# Tuning an antibody against an Acinetobacter LprI-like protein

The target was a lysozyme inhibitor LprI-like N-terminal domain-containing protein from Acinetobacter: MKKLLLIAFCLIGANAWAGNCSKTSNSFEIEQCMAESVKSLKAKLNKTYNKVYTQTEAKPQLDAAQKAWITYRDLQCADFVDADSNHSPASNSISLACQTDLISQRIDYLKSLQE

The starting binder was an antibody Fv: VH: QVQLQESGPGLVKPSETLSLTCAVSGYKSYSPMEIGWIRQPPGKGLEWIGSIFHGVSTKYNPSLKSRVTISVDTSKNQFSLKLSSVTAADTAVYYCAGEGDSGLGFDNWGQGTLVTVSS VL: QSVLTQPPSVSAAPGQKVTISCSGSSSSIFIFYVSWYQQLPGTAPKRLIYDASRQSSGIPDRFSGSKSGTSATLGITGLQTGDEADYYCGTDDDDGADVFGGGTKLEIK

In silico complex, binder last:
């Protein structure tokens, strides 16, 4: 049941690519829009993480989990995307979409810990 | 693991353009990381010049914005700094550095390269 | 423009402790995003602390960070002669620009 909810959040995150940034026809401007969205999500993730960090007594364990998640995100959205796209220029947009999805999921999970 | 190395001319004449590159290794794509340029005049503190994210999103120090361009050659994973109309005040050690997630500071620095602006 | 204020120098004997302050202006985001950097003579800066209190990988526990209001503090205990360096705080200002403090020279006497 929880795995299905995580999959649904991934699909919701993927729709951000189709929404706000698809309103332009210029591929550079689309990438720029996606990059700005990812920067905003990273800031929101850091803010959310810091709230959980200040509330928990298990700070070393949370920090270790977050570091492992960052490693996973970079392997999945950078190394894998680059290899799977055969180093194509399209890998930049695919990486930004990947990051949007994973960061959104991580934010949602961390928010669930604040209850 | 990402490594950064600055390169470029150590001497630039006044009024010309300072041009540096930062080679990023240990990363196989345009990198989701943010690359920043920071300088340090001899005996003085650190000054952020600007940053670029994913090769497409730039942010510049307002005091330098009219003279600075940061870009990337995505085929080579090389980031460039250009600073136009230099004077002796632009003499500094120039660093490139990787920033992790937004707002977390610069966690990986190149060794720096001294650029002297002199006739 | 935001300014981060640090004392120009501090000194202490080996084995003692020292604190280095970093005071900001009205930018409230300081309290979550302050980083601390060590610059040994002739070397590039190295991040010690991020998010005001979290240690970078491989940094000994004797380096610590804290925050209160618009101020942040770097603490160093068990001072060693190899800790003699310049120390900088840094953060994002309200306009999203990165800014560094003026630096603090730590002398080990």
């Amino acid at each position: 049941m929880k795995k299905l909810l995580l999959i649904a959040f991934c699909l919701i995150g993927a729709n951000a690519w189709a929404g706000n940034c698809s309103k332009t026809s210029n591929s550079f401007e689309i990438e720029q829009c996606m990059a700005e969205s990812v920067k905003s999500l990273k800031a929101k993730l850091n803010k959310t993480y810091n709230k959980v960090y200040t509330q928990t007594e298990a700070k070393p364990q949370l920090d270790a989990a977050q570091k492992a998640w960052i490693t996973y995100r970079d392997l999945q959205c950078a190394d894998f995307v680059d290899a799977d796209s055969n180093h194509s220029p399209a890998s930049n947009s695919i990486s930004l979409a990947c990051q949007t999805d994973l960061i959104s999921q991580r934010i949602d999970y961390l928010k669930s810990l604040q209850e | 693991q990402v490594q950064l190395q600055e390169s470029g001319p150590g001497l630039v004449k006044p009024s010309e353009t300072l041009s540096l590159t930062c080679a990023v290794s240990g990363y196989k794509s345009y990198s989701p990381m943010e690359i920043g340029w920071i300088r340090q005049p001899p005996g003085k503190g650190l000054e952020w010049i600007g940053s670029i994210f994913h090769g497409v999103s730039t942010k510049y120090n307002p005091s330098l914005k009219s003279r600075v361009t940061i870009s990337v050659d995505t085929s080579k994973n090389q980031f460039s700094l250009k600073l136009s109309s230099v004077t002796a005040a632009d003499t500094a050690v120039y660093y490139c550095a990787g920033e992790g997630d937004s707002g977390l500071g610069f966690d990986n620095w190149g060794q720096g390269t001294l650029v002297t602006v002199s006739s | 423009q935001s300014v981060l204020t640090q004392p120009p120098s501090v000194s202490a004997a080996p084995g003692q402790k020292v604190t280095i302050s970093c005071s900001g202006s009205s930018s409230s985001i300081f309290i979550f995003y302050v980083s601390w950097y060590q610059q040994l003579p002739g070397t590039a800066p190295k991040r010690l602390i991020y998010d005001a209190s979290r240690q970078s990988s491989g940094i000994p526990d004797r380096f610590s960070g804290s925050k209160s209001g618009t101020s942040a503090t770097l603490g160093i205990t068990g001072l060693q002669t190899g800790d003699e360096a310049d120390y900088y705080c840094g953060t994002d200002d309200d306009d999203g620009a990165d800014v560094f403090g003026g630096g603090t020279k730590l002398e080990i006497k």

Numbering runs sequentially along each chain. H: and L: mark the antibody's heavy and light chains, and unprefixed residues belong to the target. Structures and outcomes alike were computer predictions, not measurements.

The site lay across the target's helices. CDR-H2 covered a stretch from Phe28 to Lys39 and reached Asn92, Leu96 and Gln99. CDR-H3 met the basic Lys42 and Arg73, while CDR-L2 sat by Asn46, Asn50 and Tyr53. Each candidate was built on the incumbent, the best design so far, and compared with it.

## 1. H:Ser57

Changing H:serine 57 to leucine, in CDR-H2, was expected to help. The serine had hydrogen-bonded to Glu36, whereas leucine packed against both Ala35 and Glu36. Covering this bit of helix with a nonpolar side chain was probably worth more than the polar bond. Elsewhere, L:Arg54 gained a salt bridge to Asp63. This candidate became the incumbent.

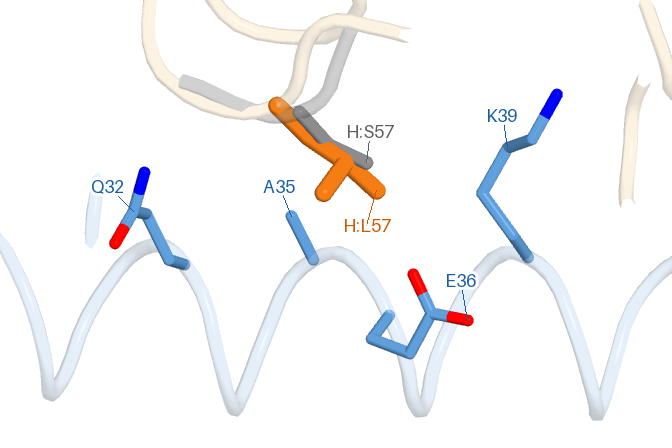
H:serine 57 (gray) to leucine (orange), with target residues Gln32, Ala35, Glu36 and Lys39 in blue. Dashes in these pictures mark polar contacts in a single prediction; some don't hold up in repeat predictions, and the text doesn't count them.

## 2. H:Gly103

With H:glycine 103 changed to aspartate, predicted binding stayed about level. The CDR-H3 glycine had only grazed Asn46. Aspartate formed salt bridges with Lys42 and Arg73, but H:Asp101 lost its bridges to those same residues. One acid apparently just replaced another, and the incumbent stayed.

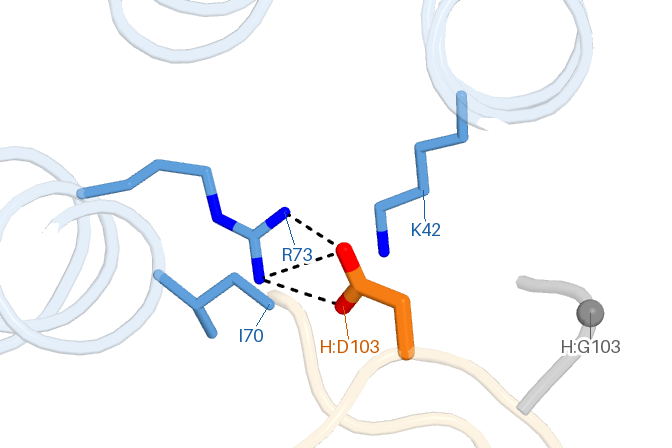
H:glycine 103 to aspartate near Lys42, Ile70 and Arg73, with the old binder overlaid on the new pose.

## 3. H:Phe53

Changing H:phenylalanine 53 to tyrosine made binding less likely, by the model. Phenylalanine had rested on Ala35, Val38 and Lys39. Tyrosine added a hydrogen bond to Lys39 but no longer packed on Ala35 or Val38, suggesting that a hydroxyl drew the ring off a nonpolar patch. The change was dropped.

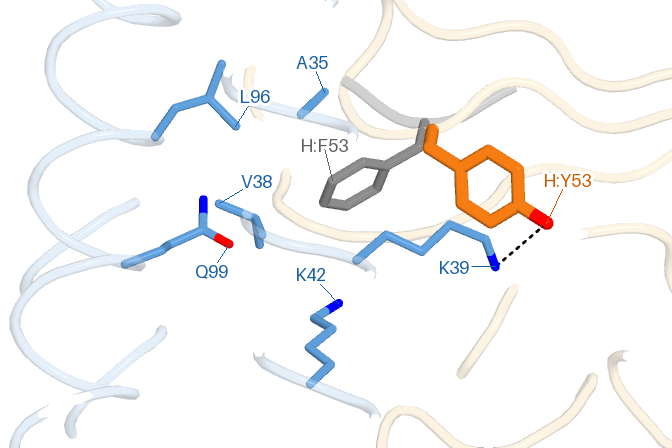
H:phenylalanine 53 to tyrosine, with Ala35, Val38, Lys39 and Leu96.

## 4. H:Pro32

H:proline 32 to arginine, in CDR-H1, was expected to hurt. Proline had packed on Asp74 and Ala78, and arginine kept only Ala78. H:Glu34 also lost its salt bridge to Lys39, and H:Phe53 left Ala35 and Val38. A long, flexible side chain may have unsettled the neighbors of a compact, rigid one. Proline was kept.

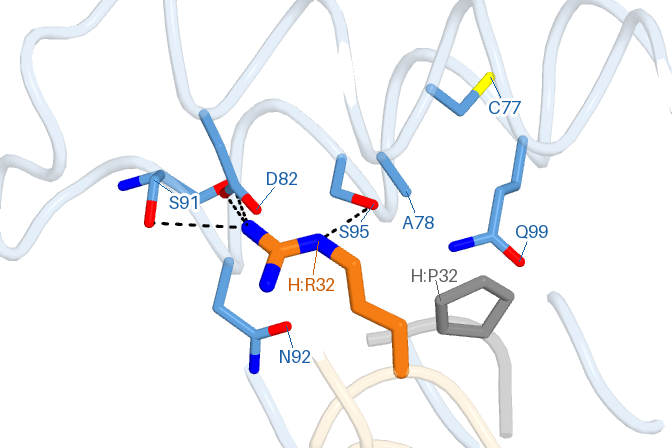
H:proline 32 to arginine, with Ala78, Asp82, Asn92 and Gln99.

## 5. H:His54

The model rated a change of H:histidine 54 to arginine much less likely to bind. Histidine had hydrogen-bonded to Asn92 and Gln99 while lying against Leu96. Arginine retained Asn92 and Leu96 and added Ala35 and Ser95, but lost Gln99. The pose shifted, bringing H:Asp101 near the like-charged Asp74. Arginine was plausibly too long for this spot, and histidine stayed.

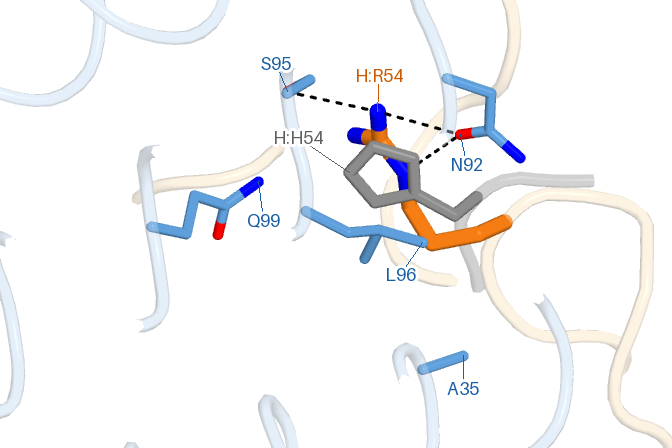
H:histidine 54 to arginine, with Asn92, Ser95, Leu96 and Gln99.

## 6. H:Gly100

Changing H:glycine 100 to aspartate was expected to hurt binding. Glycine had no steady target contact, and aspartate merely brushed Lys42. The binder moved, gaining packing at H:Tyr30 but losing the backbone hydrogen bonds of H:His54 with Asn92 and H:Val56 with Gln32. CDR-H3 may need glycine's small size or flexibility here. The incumbent held.

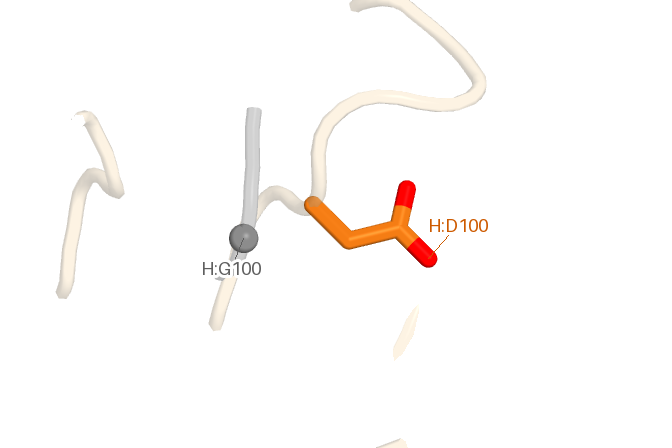
H:glycine 100 to aspartate, with no target residue near enough to draw.

## 7. H:His54, H:Leu57 and L:Asp51

This candidate combined H:histidine 54 to arginine, H:leucine 57 to valine and L:aspartate 51 to arginine, and was far less likely to bind, by the model. In a shifted pose, H:Arg54 reached Asp82 for a salt bridge but gave up Leu96 and Gln99. The shorter valine lost leucine's packing, and position L:51 made only glancing contacts before and after. H:Arg54 was a likely contributor, given its result alone, and the set was discarded.

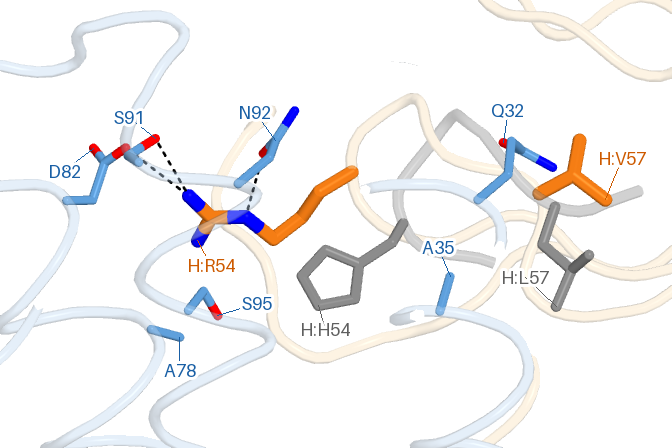
H:histidine 54 to arginine and H:leucine 57 to valine, with Gln32, Ala35, Asp82 and Asn92.

## 8. H:Phe53, H:His54 and H:Leu57

Together, H:phenylalanine 53 to tyrosine, H:histidine 54 to serine and H:leucine 57 to serine were expected to hurt badly. The model could not place this binder reliably, so new contacts could not be read. The original side chains had covered Ala35, Val38 and Leu96, and hydroxyl-bearing replacements presumably suited that surface poorly. None was kept.

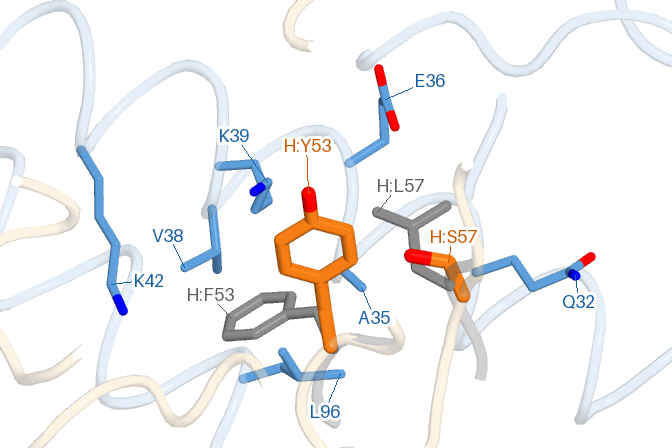
H:phenylalanine 53 to tyrosine and H:leucine 57 to serine, overlaid on the earlier pose beside Ala35, Glu36, Val38 and Lys39.

## 9. L:Asp94

L:aspartate 94 to tyrosine, in CDR-L3, left the binder less likely to bind, by the model. Neither residue held a steady target contact, yet the pose moved and H:Glu34 lost its bridge to Lys39. The local contacts did not explain why. Aspartate remained.

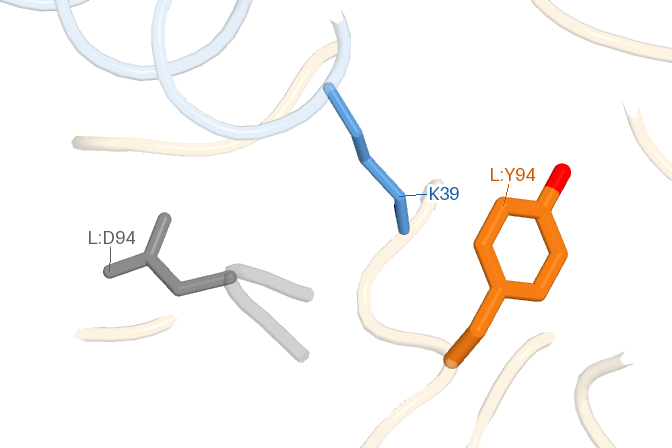
L:aspartate 94 to tyrosine near Lys39, with the old binder overlaid on the new pose.

## 10. H:Phe53, H:Leu57 and L:Tyr50

Combining H:phenylalanine 53 to tyrosine, H:leucine 57 to arginine and the framework change L:tyrosine 50 to phenylalanine was expected to do considerable harm. No dependable pose emerged. L:Tyr50 had only skimmed Lys67, so suspicion fell more on the heavy-chain changes, which put polar groups over Ala35. The incumbent was unchanged.

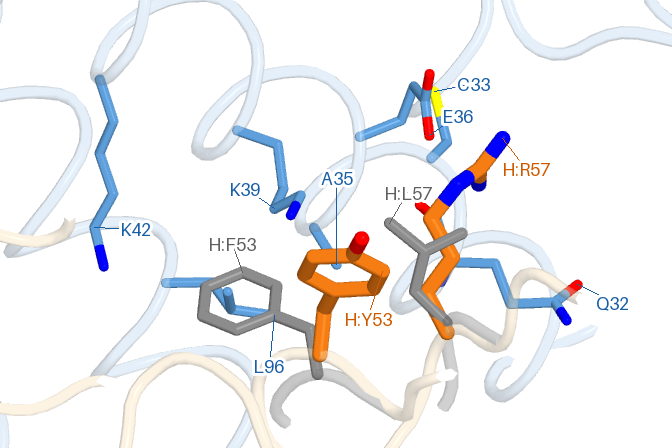
H:phenylalanine 53 to tyrosine and H:leucine 57 to arginine, overlaid on the earlier pose beside Ala35, Glu36 and Lys39.

## 11. H:Leu104, L:Phe32 and L:Gln55

With H:leucine 104 to tyrosine, L:phenylalanine 32 to glutamine and L:glutamine 55 to arginine, the candidate was more likely to bind, by the model. In CDR-H3, leucine had scarcely reached Asn46, while tyrosine packed on Asn46 and Lys47 and hydrogen-bonded to their backbone. In CDR-L1, glutamine traded phenylalanine's packing on Asn50 for a backbone hydrogen bond with Lys47. Position L:55 had no steady contact either way.

Elsewhere, H:Tyr30 gained packing on Ala78 and Asp82 and a hydrogen bond to Asp82, while H:His54 let go of Asn92. Hydrogen-bonding side chains seemed to suit the polar stretch around Lys47, though no single change could be credited. All three entered the new incumbent.

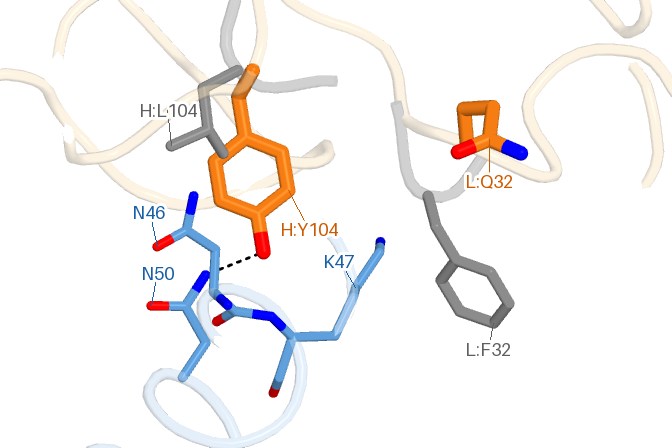
H:leucine 104 to tyrosine and L:phenylalanine 32 to glutamine near Asn46, Lys47 and Asn50, with the old binder overlaid on the new pose.

## 12. H:Phe53, H:His54 and H:Gly103

H:phenylalanine 53 to tyrosine, H:histidine 54 to arginine and H:glycine 103 to aspartate were jointly expected to hurt a great deal. Tyrosine again left Ala35 and Val38, and arginine exchanged Leu96 and Gln99 for Asn92 and Ser95. Aspartate bridged to Lys42, but the pose shifted and H:Tyr30 lost its bond to Asp82. The CDR-H2 changes, each unfavorable alone, were the likelier cause. The candidate was set aside.

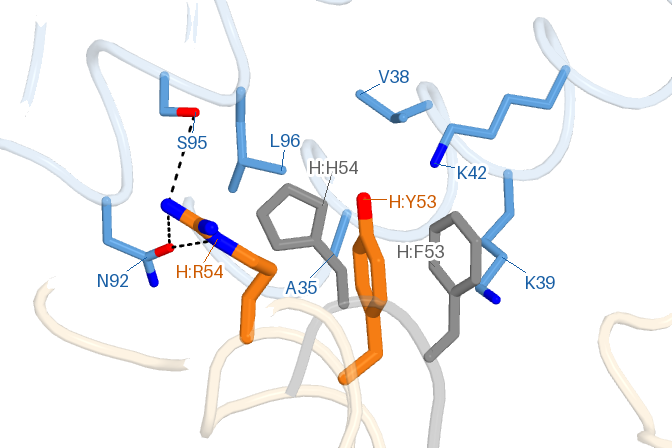
H:phenylalanine 53 to tyrosine and H:histidine 54 to arginine, with Val38, Lys39, Asn92 and Ser95.

## 13. H:Tyr30, H:Leu57 and L:Arg54

Binding became much less likely, by the model, with H:tyrosine 30 to phenylalanine, H:leucine 57 to phenylalanine and L:arginine 54 to lysine. The binder found no trustworthy placement. Phenylalanine lacked the hydroxyl that H:Tyr30 could offer Asp82, a ring might have crowded Ala35 and Glu36, and lysine might not have matched arginine's hold on Asn50 and Tyr53. These possibilities could not be separated, and the incumbent stood.

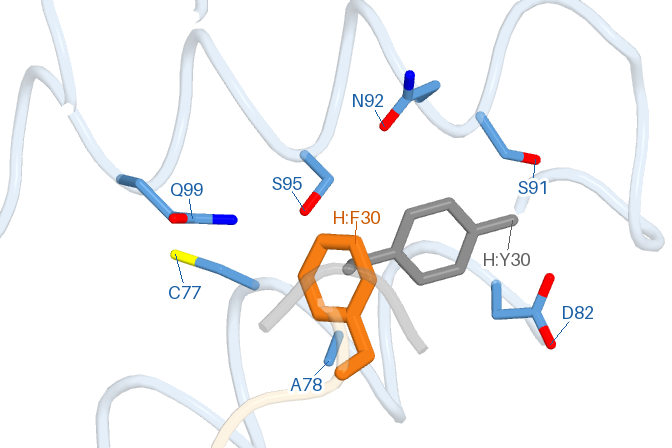
H:tyrosine 30 to phenylalanine, overlaid on the earlier pose beside Ala78, Asp82, Ser91 and Asn92.

## 14. H:Tyr30, H:Gly103 and L:Ser53

A candidate with H:tyrosine 30 to phenylalanine, H:glycine 103 to aspartate and L:serine 53 to asparagine was expected to hurt binding severely. Aspartate bridged to Lys42 and Arg73, and asparagine reached the target's Tyr53, which serine had not. However, the pose shifted and phenylalanine kept none of H:Tyr30's broad contact with the target. That loss was a plausible cause, though never tested alone. The changes were dropped.

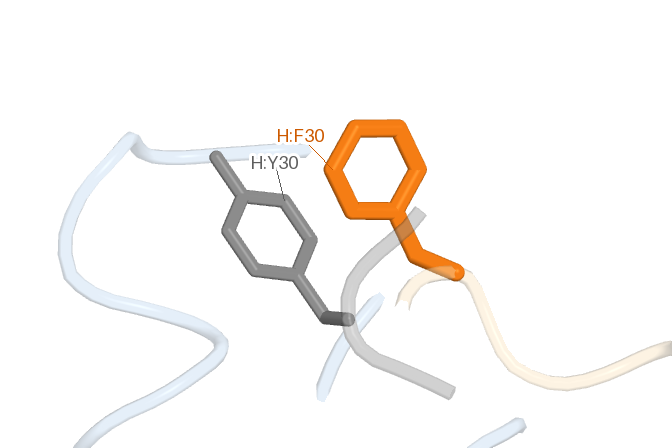
H:tyrosine 30 to phenylalanine, with the old binder overlaid on the new pose and no target residue near enough to draw.

## 15. H:His54

H:histidine 54 to arginine, alone on the current incumbent, was far less likely to bind, by the model. Histidine's contacts with Leu96 and Gln99 gave way to packing on Asn92 in a different pose. Arginine again appeared to fit only if the binder moved, so histidine stayed.

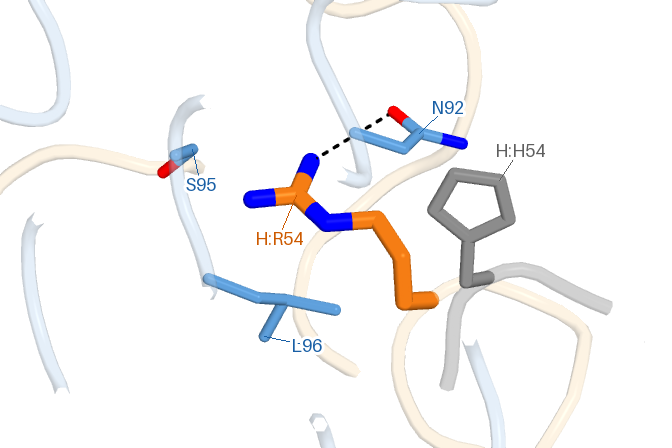
H:histidine 54 to arginine near Asn92, Ser95 and Leu96, with the old binder overlaid on the new pose.

## What this target wants

The best design was candidate 11: VH: QVQLQESGPGLVKPSETLSLTCAVSGYKSYSPMEIGWIRQPPGKGLEWIGSIFHGVLTKYNPSLKSRVTISVDTSKNQFSLKLSSVTAADTAVYYCAGEGDSGYGFDNWGQGTLVTVSS VL: QSVLTQPPSVSAAPGQKVTISCSGSSSSIFIQYVSWYQQLPGTAPKRLIYDASRRSSGIPDRFSGSKSGTSATLGITGLQTGDEADYYCGTDDDDGADVFGGGTKLEIK

It carried H:Leu57, H:Tyr104, L:Gln32 and L:Arg55. By the model, it was far more likely to bind than the start, and its interface was confidently predicted.

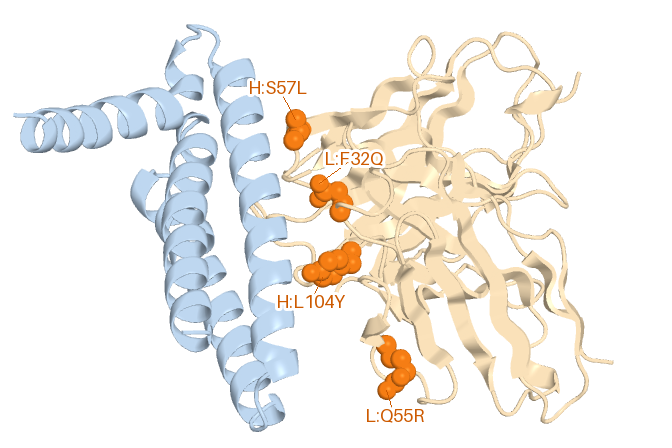
The final complex, with the target pale blue, the binder pale orange and the changed side chains as orange spheres.

The predictions favored nonpolar cover around Ala35 and Val38, supplied by H:Phe53 and H:Leu57, and a compact, hydrogen-bonding ring at H:54 against Leu96 and Gln99. H:Tyr30 lay across Ala78, Ser91, Asn92 and Ser95 while bonding to Asp82. H:Pro32 and H:Gly100 did better than their larger, charged replacements.

The polar part of the site took polar partners. H:Tyr104 and L:Gln32, favored as part of a set, met the Asn46 and Lys47 stretch, and L:Arg54 held Asn50 and Tyr53. The acids H:Glu34, H:Asp101 and L:Asp51 paired with Lys39, Arg73 and Lys47, respectively, while an extra acid at H:103 brought no predicted gain.

The predictions argued most strongly against arginine at H:54. They also disfavored tyrosine at H:53 or L:94 and, on weaker evidence, phenylalanine at H:30. A new hydrogen bond or salt bridge was no sign of better predicted binding when it came at the expense of existing packing and the pose.